# Nanobody mutations against a CBS domain-containing protein

A tryptophan on a short helix was the most distinctive residue of the binding site on this target, a CBS domain-containing protein from Oxalobacteraceae. The binder was a nanobody (VHH). All structures and binding outcomes here came from computation, not from experiment.

Target sequence: MDKPISTLMSPDVTTVRADDTIEAVGATLRSSGLTFVPVVDAPGDTVLGIISAEDIVRFEGAKRDPASVRAWEICSYKPVEVTADASACDVARLMVERQVHHVVVMDEDSLVGVVSSLDYVKEFIK

Starting nanobody: QVQLVESGGGLVQAGGSLRLSCAASGSISRIFMMGWYRQAPGKERELVAAILSSGKTMYADSVKGRFTISRDNAKNTVYLQMNSLKPEDTAVYYCNFVVDVPDSFFSEVYEYWGKGTPVTVSS

Modelled complex:
């Protein structure tokens, strides 16, 4: 599996906005079947962070009003970002080393895709 | 080696103001975000204000209209102007810089934290 990560990534990236409420973010994750979503300030902007379904579960346990809390307040600001021409093997090794299930794929400053552990599983069973 | 140093905390009466500063020692570039967190006793640390590399600012609803985040990029310094302070604002305030340094096919992400500056707002 030594091919560009761009061949494994999901290039049609669903994102949420920094000012979206957690209620809206949760709805997006549920309706899309996604386990995570990048947070951006505006379309075409750099990625601010990531919210996972696990983050939503943790938020629900905190008993805060999901209509009054915004994505930027709870997102993980340290997304692992990789270049689109990165080797899929190198990215997989990085994901294991950093113990992350998701990476964002960038072409210079542009978000061009996302990769999850499941994308590797899908590639394996092709 | 980068160290963050907060200053400007202290004791203030309700309704008063404080200005927090946080300066990075040493050479630092590619700052993605500067943030102010606070932690009251027995509570989790919460992000209350952030300024992105683009200059965009974001504020938690609890402080919006009362707190202003700003920066001086030449000095790698972030500020938090806190006006109309309430007893509920009592906490230790921490600054945080998130730095994104390219390394091969990915970027190394470094988080730097100050040691915190206590703010007490008396009624």
């Amino acid at each position: 599996m030594d091919k560009p990560i761009s061949t494994l990534m999901s290039p049609d990236v669903t994102t949420v906005r920094a000012d979206d409420t957690i209620e809206a973010v949760g709805a997006t994750l549920r309706s899309s079947g996604l386990t995570f979503v990048p947070v951006v300030d505006a379309p075409g902007d750099t990625v601010l962070g990531i919210i996972s379904a696990e983050d939503i579960v943790r938020f629900e346990g905190a008993k805060r009003d999901p209509a009054s809390v915004r994505a930027w307040e709870i997102c993980s600001y340290k997304p692992v970002e990789v270049t689109a021409d990165a080797s899929a093997c190198d990215v997989a090794r990085l994901m294991v080393e950093r113990q992350v299930h998701h990476v964002v794929v960038m072409d210079e400053d542009s978000l061009v895709g996302v990769v999850s552990s499941l994308d590797y599983v899908k590639e394996f069973i092709k | 080696q980068v160290q963050l140093v907060e200053s400007g905390g202290g004791l203030v009466q309700a309704g008063g103001s404080l200005r927090l500063s946080c300066a990075a020692s040493g050479s630092i570039s590619r700052i993605f975000m500067m943030g102010w967190y606070r932690q009251a006793p027995g509570k989790e640390r919460e992000l209350v204000a952030a300024i992105l590399s683009s200059g965009k600012t974001m504020y938690a609803d609890s402080v919006k209209g009362r707190f202003t985040i700003s920066r001086d990029n030449a000095k790698n310094t972030v500020y938090l102007q806190m006006n109309s302070l309430k007893p509920e604002d009592t906490a230790v305030y921490y600054c945080n810089f998130v730095v994104d340094v390219p390394d091969s096919f990915f970027s190394e992400v470094y988080e730097y934290w100050g040691k915190g500056t206590p703010v007490t707002v008396s009624s």

Numbering runs sequentially along each chain and follows no antibody scheme. In the starting model, nanobody L47, A50 and M58 gathered around that tryptophan, target W72. Nanobody F32 and L52 met target L48, while CDR3 reached from target K78 to a largely hydrophobic patch around V82 and L94. Each candidate was made from, and compared with, the best design so far, called the parent sequence.

## Candidate 1: F105I

F105I left predicted affinity essentially unchanged. In CDR3, the phenylalanine had rested against target V82, A86, D90, V91 and L94. Isoleucine retained A86, D90 and the backbone hydrogen bond with target T83, so the ring's wider reach appeared dispensable. The parent sequence stayed.

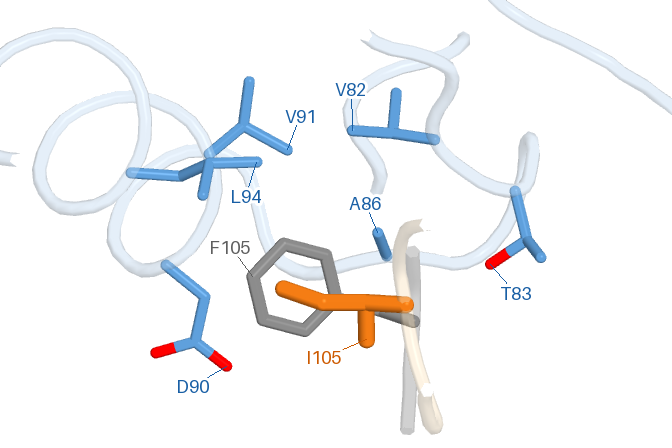
F105I beside target V82, T83, A86, D90, V91 and L94, with the old side chain gray, the new one orange and target residues blue. The close-ups each come from a single predicted structure, whose polar contacts are dashed; the text follows the consensus of the predictions, so the two can differ.

## Candidate 2: M58A and F105K

Together, M58A and F105K caused a large decrease in predicted affinity and were discarded. The complex could not be modelled reliably. Alanine removed most of the CDR2 side chain that had touched target W72, and lysine put a charge where CDR3 had met a mostly nonpolar patch. Either could have been responsible.

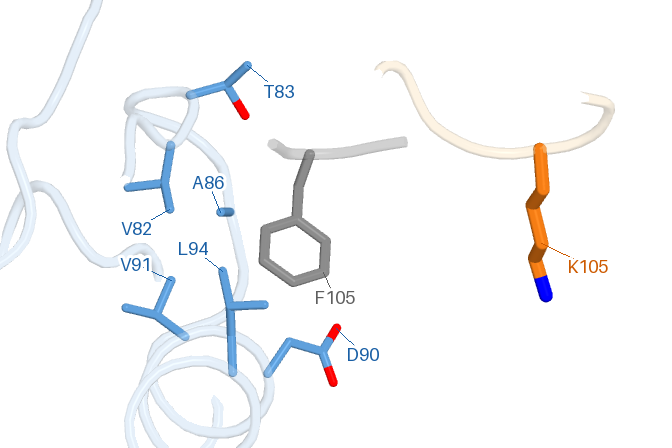
F105K laid onto the earlier design's pose, with target V82, T83, A86, D90, V91 and L94.

## Candidate 3: F32L and F105R

Predicted affinity fell sharply with F32L and F105R, and neither was kept. Again no dependable binding arrangement emerged. Leucine replaced the CDR1 ring that had contacted target L48, while arginine brought a charge to the residue facing target V82 and L94. Their effects could not be separated.

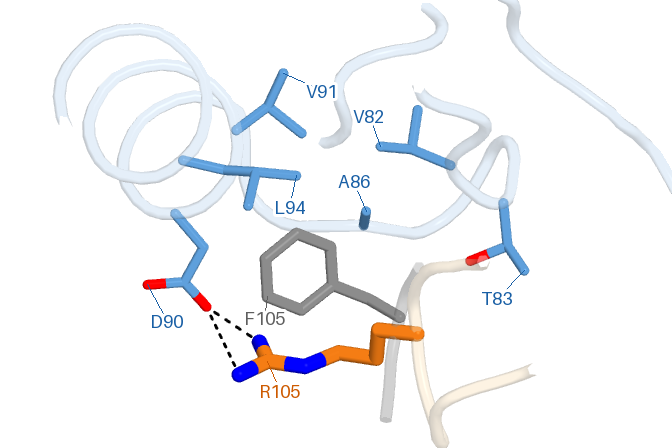
F105R with target V82, T83, A86, D90, V91 and L94.

## Candidate 4: A50W

A50W decreased predicted affinity and was dropped. The small CDR2 alanine had sat against target W72. Tryptophan touched both W72 and target L48, and nanobody F32 gained contact with target T46. The added contacts did not account for the decrease, though so bulky a ring may have crowded the site.

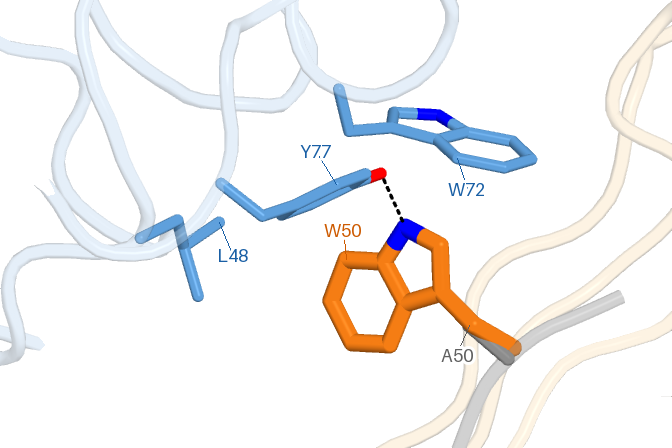
A50W with target L48, W72 and Y77.

## Candidate 5: A50I

With A50I, predicted affinity held about level. Isoleucine preserved the contact with target W72 and added target Y77, while nanobody M58 reached target A18. There seemed to be room for a medium-sized nonpolar side chain, but no reward for it, so alanine remained.

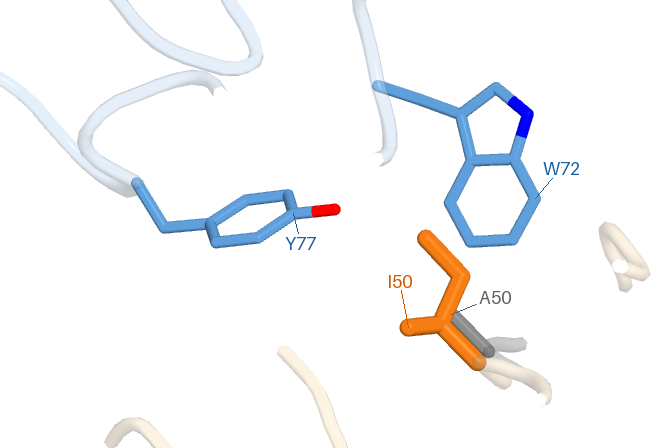
A50I with target W72 and Y77.

## Candidate 6: V98S

A decrease in predicted affinity followed V98S, which was not retained. This CDR3 valine had only grazed target Y77, and serine made no consistent target contact. A new hydrogen bond from nanobody S107 to target E81 did not compensate. Valine may have supplied a useful nonpolar edge or supported the base of the loop.

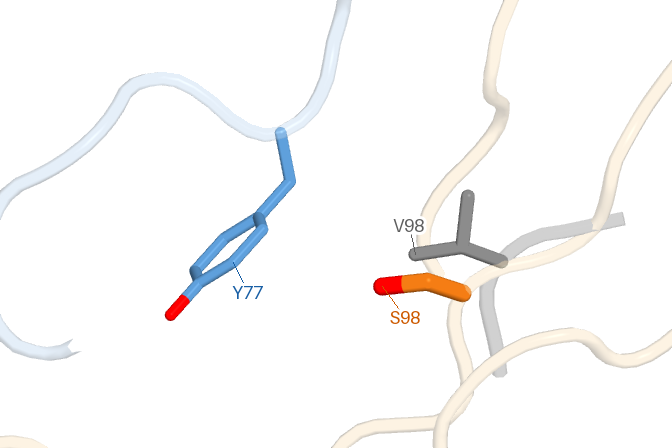
V98S with target Y77.

## Candidate 7: F32M

F32M lowered predicted affinity, so phenylalanine stayed. Its ring had lain against target L48, whereas methionine merely brushed V47 and L48. Nanobody S54 gained a hydrogen bond to target D41, but nanobody K56 came near the similarly charged target R17. A flexible chain was probably a poor substitute for a broad, rigid ring.

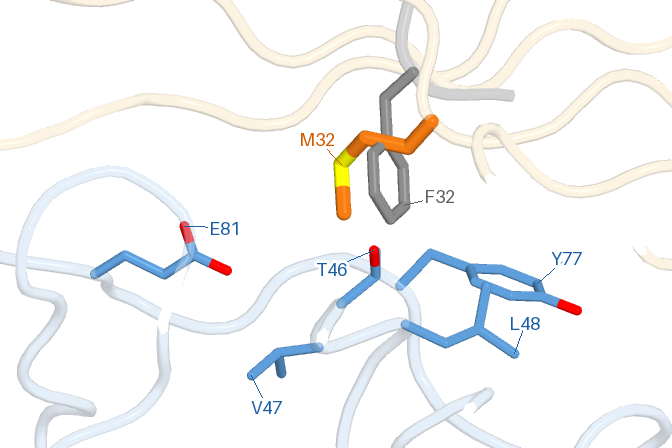
F32M with target T46, V47, L48, Y77 and E81.

## Candidate 8: M58F and E108R

Predicted affinity increased with M58F and E108R, and this candidate became the parent sequence. At CDR2 position 58, methionine had touched target W72, while phenylalanine spanned A18, L48 and W72. In CDR3, E108R exchanged a salt bridge with target R98 for neighbouring positive charges, normally an unfavourable trade. The wider nonpolar contact offered a plausible explanation, but neither mutation was tested alone.

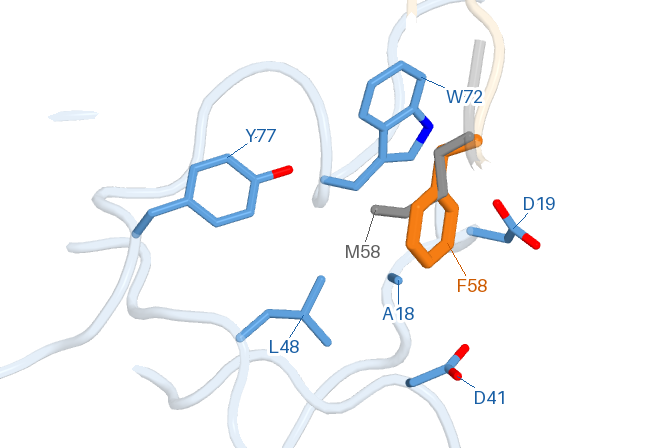
M58F with target A18, D19, D41, L48, W72 and Y77.

## Candidate 9: D100E and V109T

The CDR3 pair D100E and V109T made no appreciable difference to predicted affinity and was not carried forward. In the parent sequence, D100 had formed a salt bridge with target K78 while lying near the acidic target E81. Glutamate lost the bridge and remained near E81. Threonine, similar in shape to valine, maintained the contact with K78. Any opposing effects of the two mutations would have been hidden.

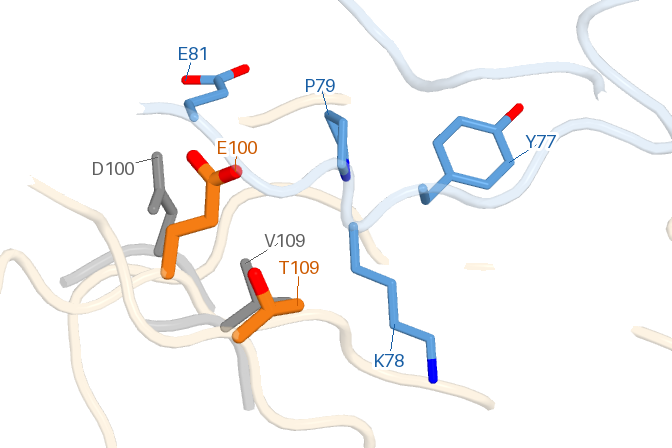
V109T and D100E with target Y77, K78, P79 and E81.

## Candidate 10: S107F

S107F brought a decrease in predicted affinity and was set aside. The CDR3 serine had shared a backbone hydrogen bond with target E81, a strand residue that phenylalanine only skimmed. Nanobody D100 also moved away from E81, without a net benefit. Since a backbone bond needs no particular side chain, the bulky ring may have acted by displacing the loop.

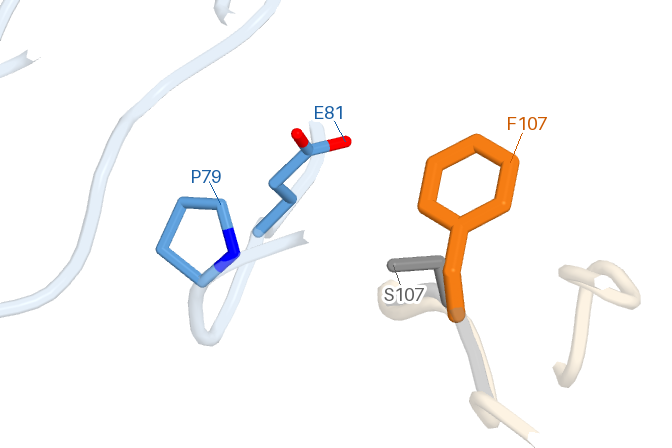
S107F with target P79 and E81.

## Candidate 11: A50S

Predicted affinity decreased with A50S, leaving the parent sequence in place. Alanine had sat against target W72, but serine made only faint contact with W72 and Y77. A hydroxyl was probably ill suited to this aromatic surface. Taken with isoleucine and tryptophan, the result suggested a position for nonpolar side chains of modest size.

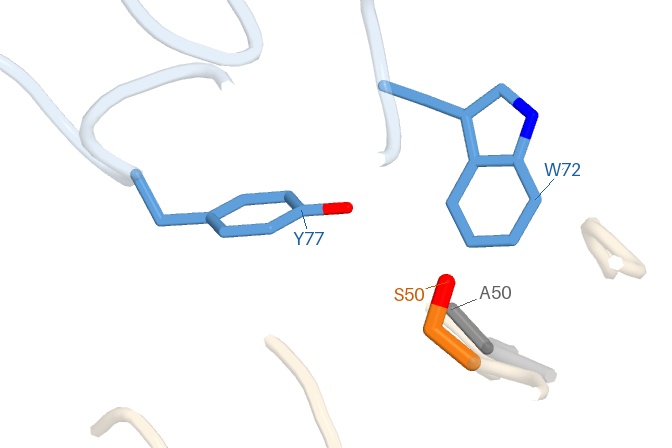
A50S with target W72 and Y77.

## Candidate 12: F105T

F105T left predicted affinity roughly where it was and was not adopted. Threonine gave up the ring's hydrophobic contacts and the backbone bond to target T83, only lightly touching V82 and T83. The backbone bond between nanobody S107 and target E81 also disappeared. The contacts did not explain this tolerance, which suggested that losing the E81 bond was not the whole story for S107F.

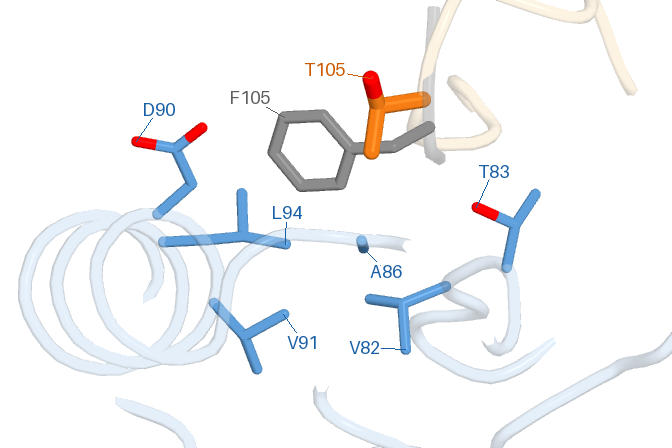
F105T with target V82, T83, A86, D90, V91 and L94.

## Candidate 13: K56R

K56R increased predicted affinity and was carried into the parent sequence. The CDR2 lysine had formed a salt bridge with target D41, whereas arginine bridged both D19 and D41. Nanobody F58 also gained contact with D41. Arginine's broad guanidinium group can engage neighbouring carboxylates together, which likely suited this acidic spot.

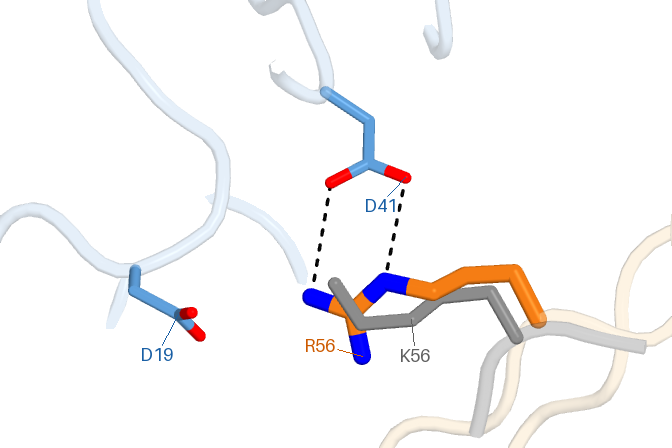
K56R with target D19 and D41.

## Candidate 14: V109A

An increase in predicted affinity came with V109A, which joined the parent sequence. Like valine, the CDR3 alanine touched target K78, but its surroundings changed. Nanobody F32 now met K78, and D100 regained its contact and salt bridge with that lysine while leaving target E81. Nanobody E111 lost its own bridge to K78. The smaller side chain may have let K78 settle between F32 and D100.

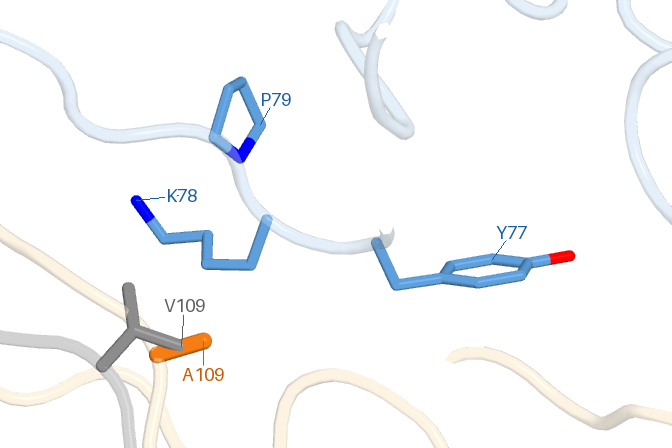
V109A with target Y77, K78 and P79.

## Candidate 15: F32L

F32L, this time alone, produced a large decrease in predicted affinity and was rejected. Phenylalanine had spanned target L48 and K78, but leucine reached only K78. Nanobody L52 also lost L48, and D100 lost its close packing with K78, while framework E44 gained target A62. As with methionine, the ring's absence seemed to loosen the fit around L48. This mutation might therefore have sufficed to explain candidate 3.

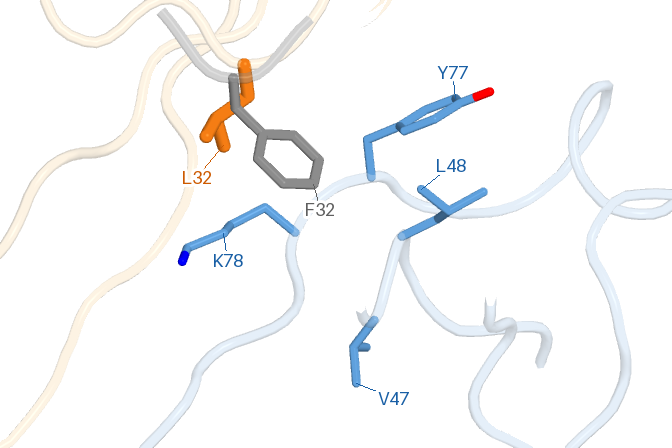
F32L with target V47, L48, Y77 and K78.

## Candidate 16: F105Y

Predicted affinity was about the same with F105Y, so phenylalanine remained. Tyrosine kept target A86, D90 and the backbone bond to T83, and added a hydrogen bond to the D90 backbone. It lost V82, V91 and L94. Like isoleucine and threonine, it pointed to a position tolerant of varied uncharged side chains.

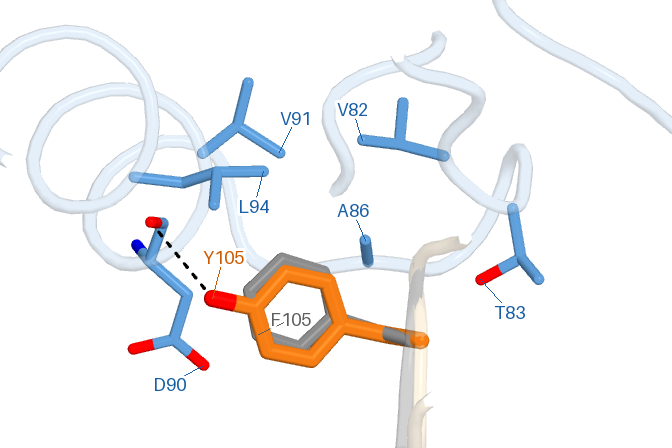
F105Y with target V82, T83, A86, D90, V91 and L94.

## The resulting design

Candidate 14 was the best overall, carrying K56R, M58F, E108R and V109A. Its predicted affinity showed a large increase over the starting nanobody, and its interface was modelled with confidence.

Final nanobody: QVQLVESGGGLVQAGGSLRLSCAASGSISRIFMMGWYRQAPGKERELVAAILSSGRTFYADSVKGRFTISRDNAKNTVYLQMNSLKPEDTAVYYCNFVVDVPDSFFSRAYEYWGKGTPVTVSS

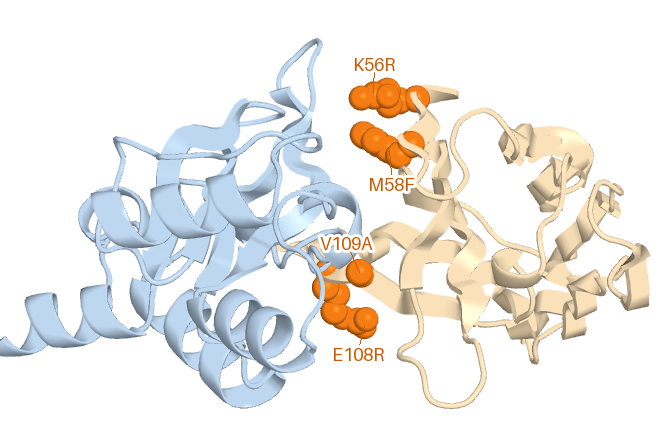
The whole final complex, with the target pale blue, the nanobody pale orange and side chains that differ from the start as orange spheres.

## What the predictions favored

The predictions favored a nonpolar surface over target L48, W72 and Y77. Phenylalanine suited nanobody position 32, alanine or isoleucine suited 50, and valine suited 98. F58 covered this region too, although its benefit was never separated from that of R108. Nanobody M33, L47 and L52 completed the surface but were not varied.

Around this core, the models favored arginine at nanobody position 56, facing target D19 and D41, and a small alanine at 109, beside the salt bridge from D100 to target K78. Untested framework salt bridges joined E46 to target R64 and D61 to target R70. Nanobody position 105 made extensive contacts yet accepted every uncharged replacement tried.

The mutations to avoid, by these predictions, were leucine or methionine at nanobody position 32, serine or tryptophan at 50, serine at 98 and phenylalanine at 107. A positive charge at 105 and alanine at 58 remained suspect, having appeared only alongside other mutations.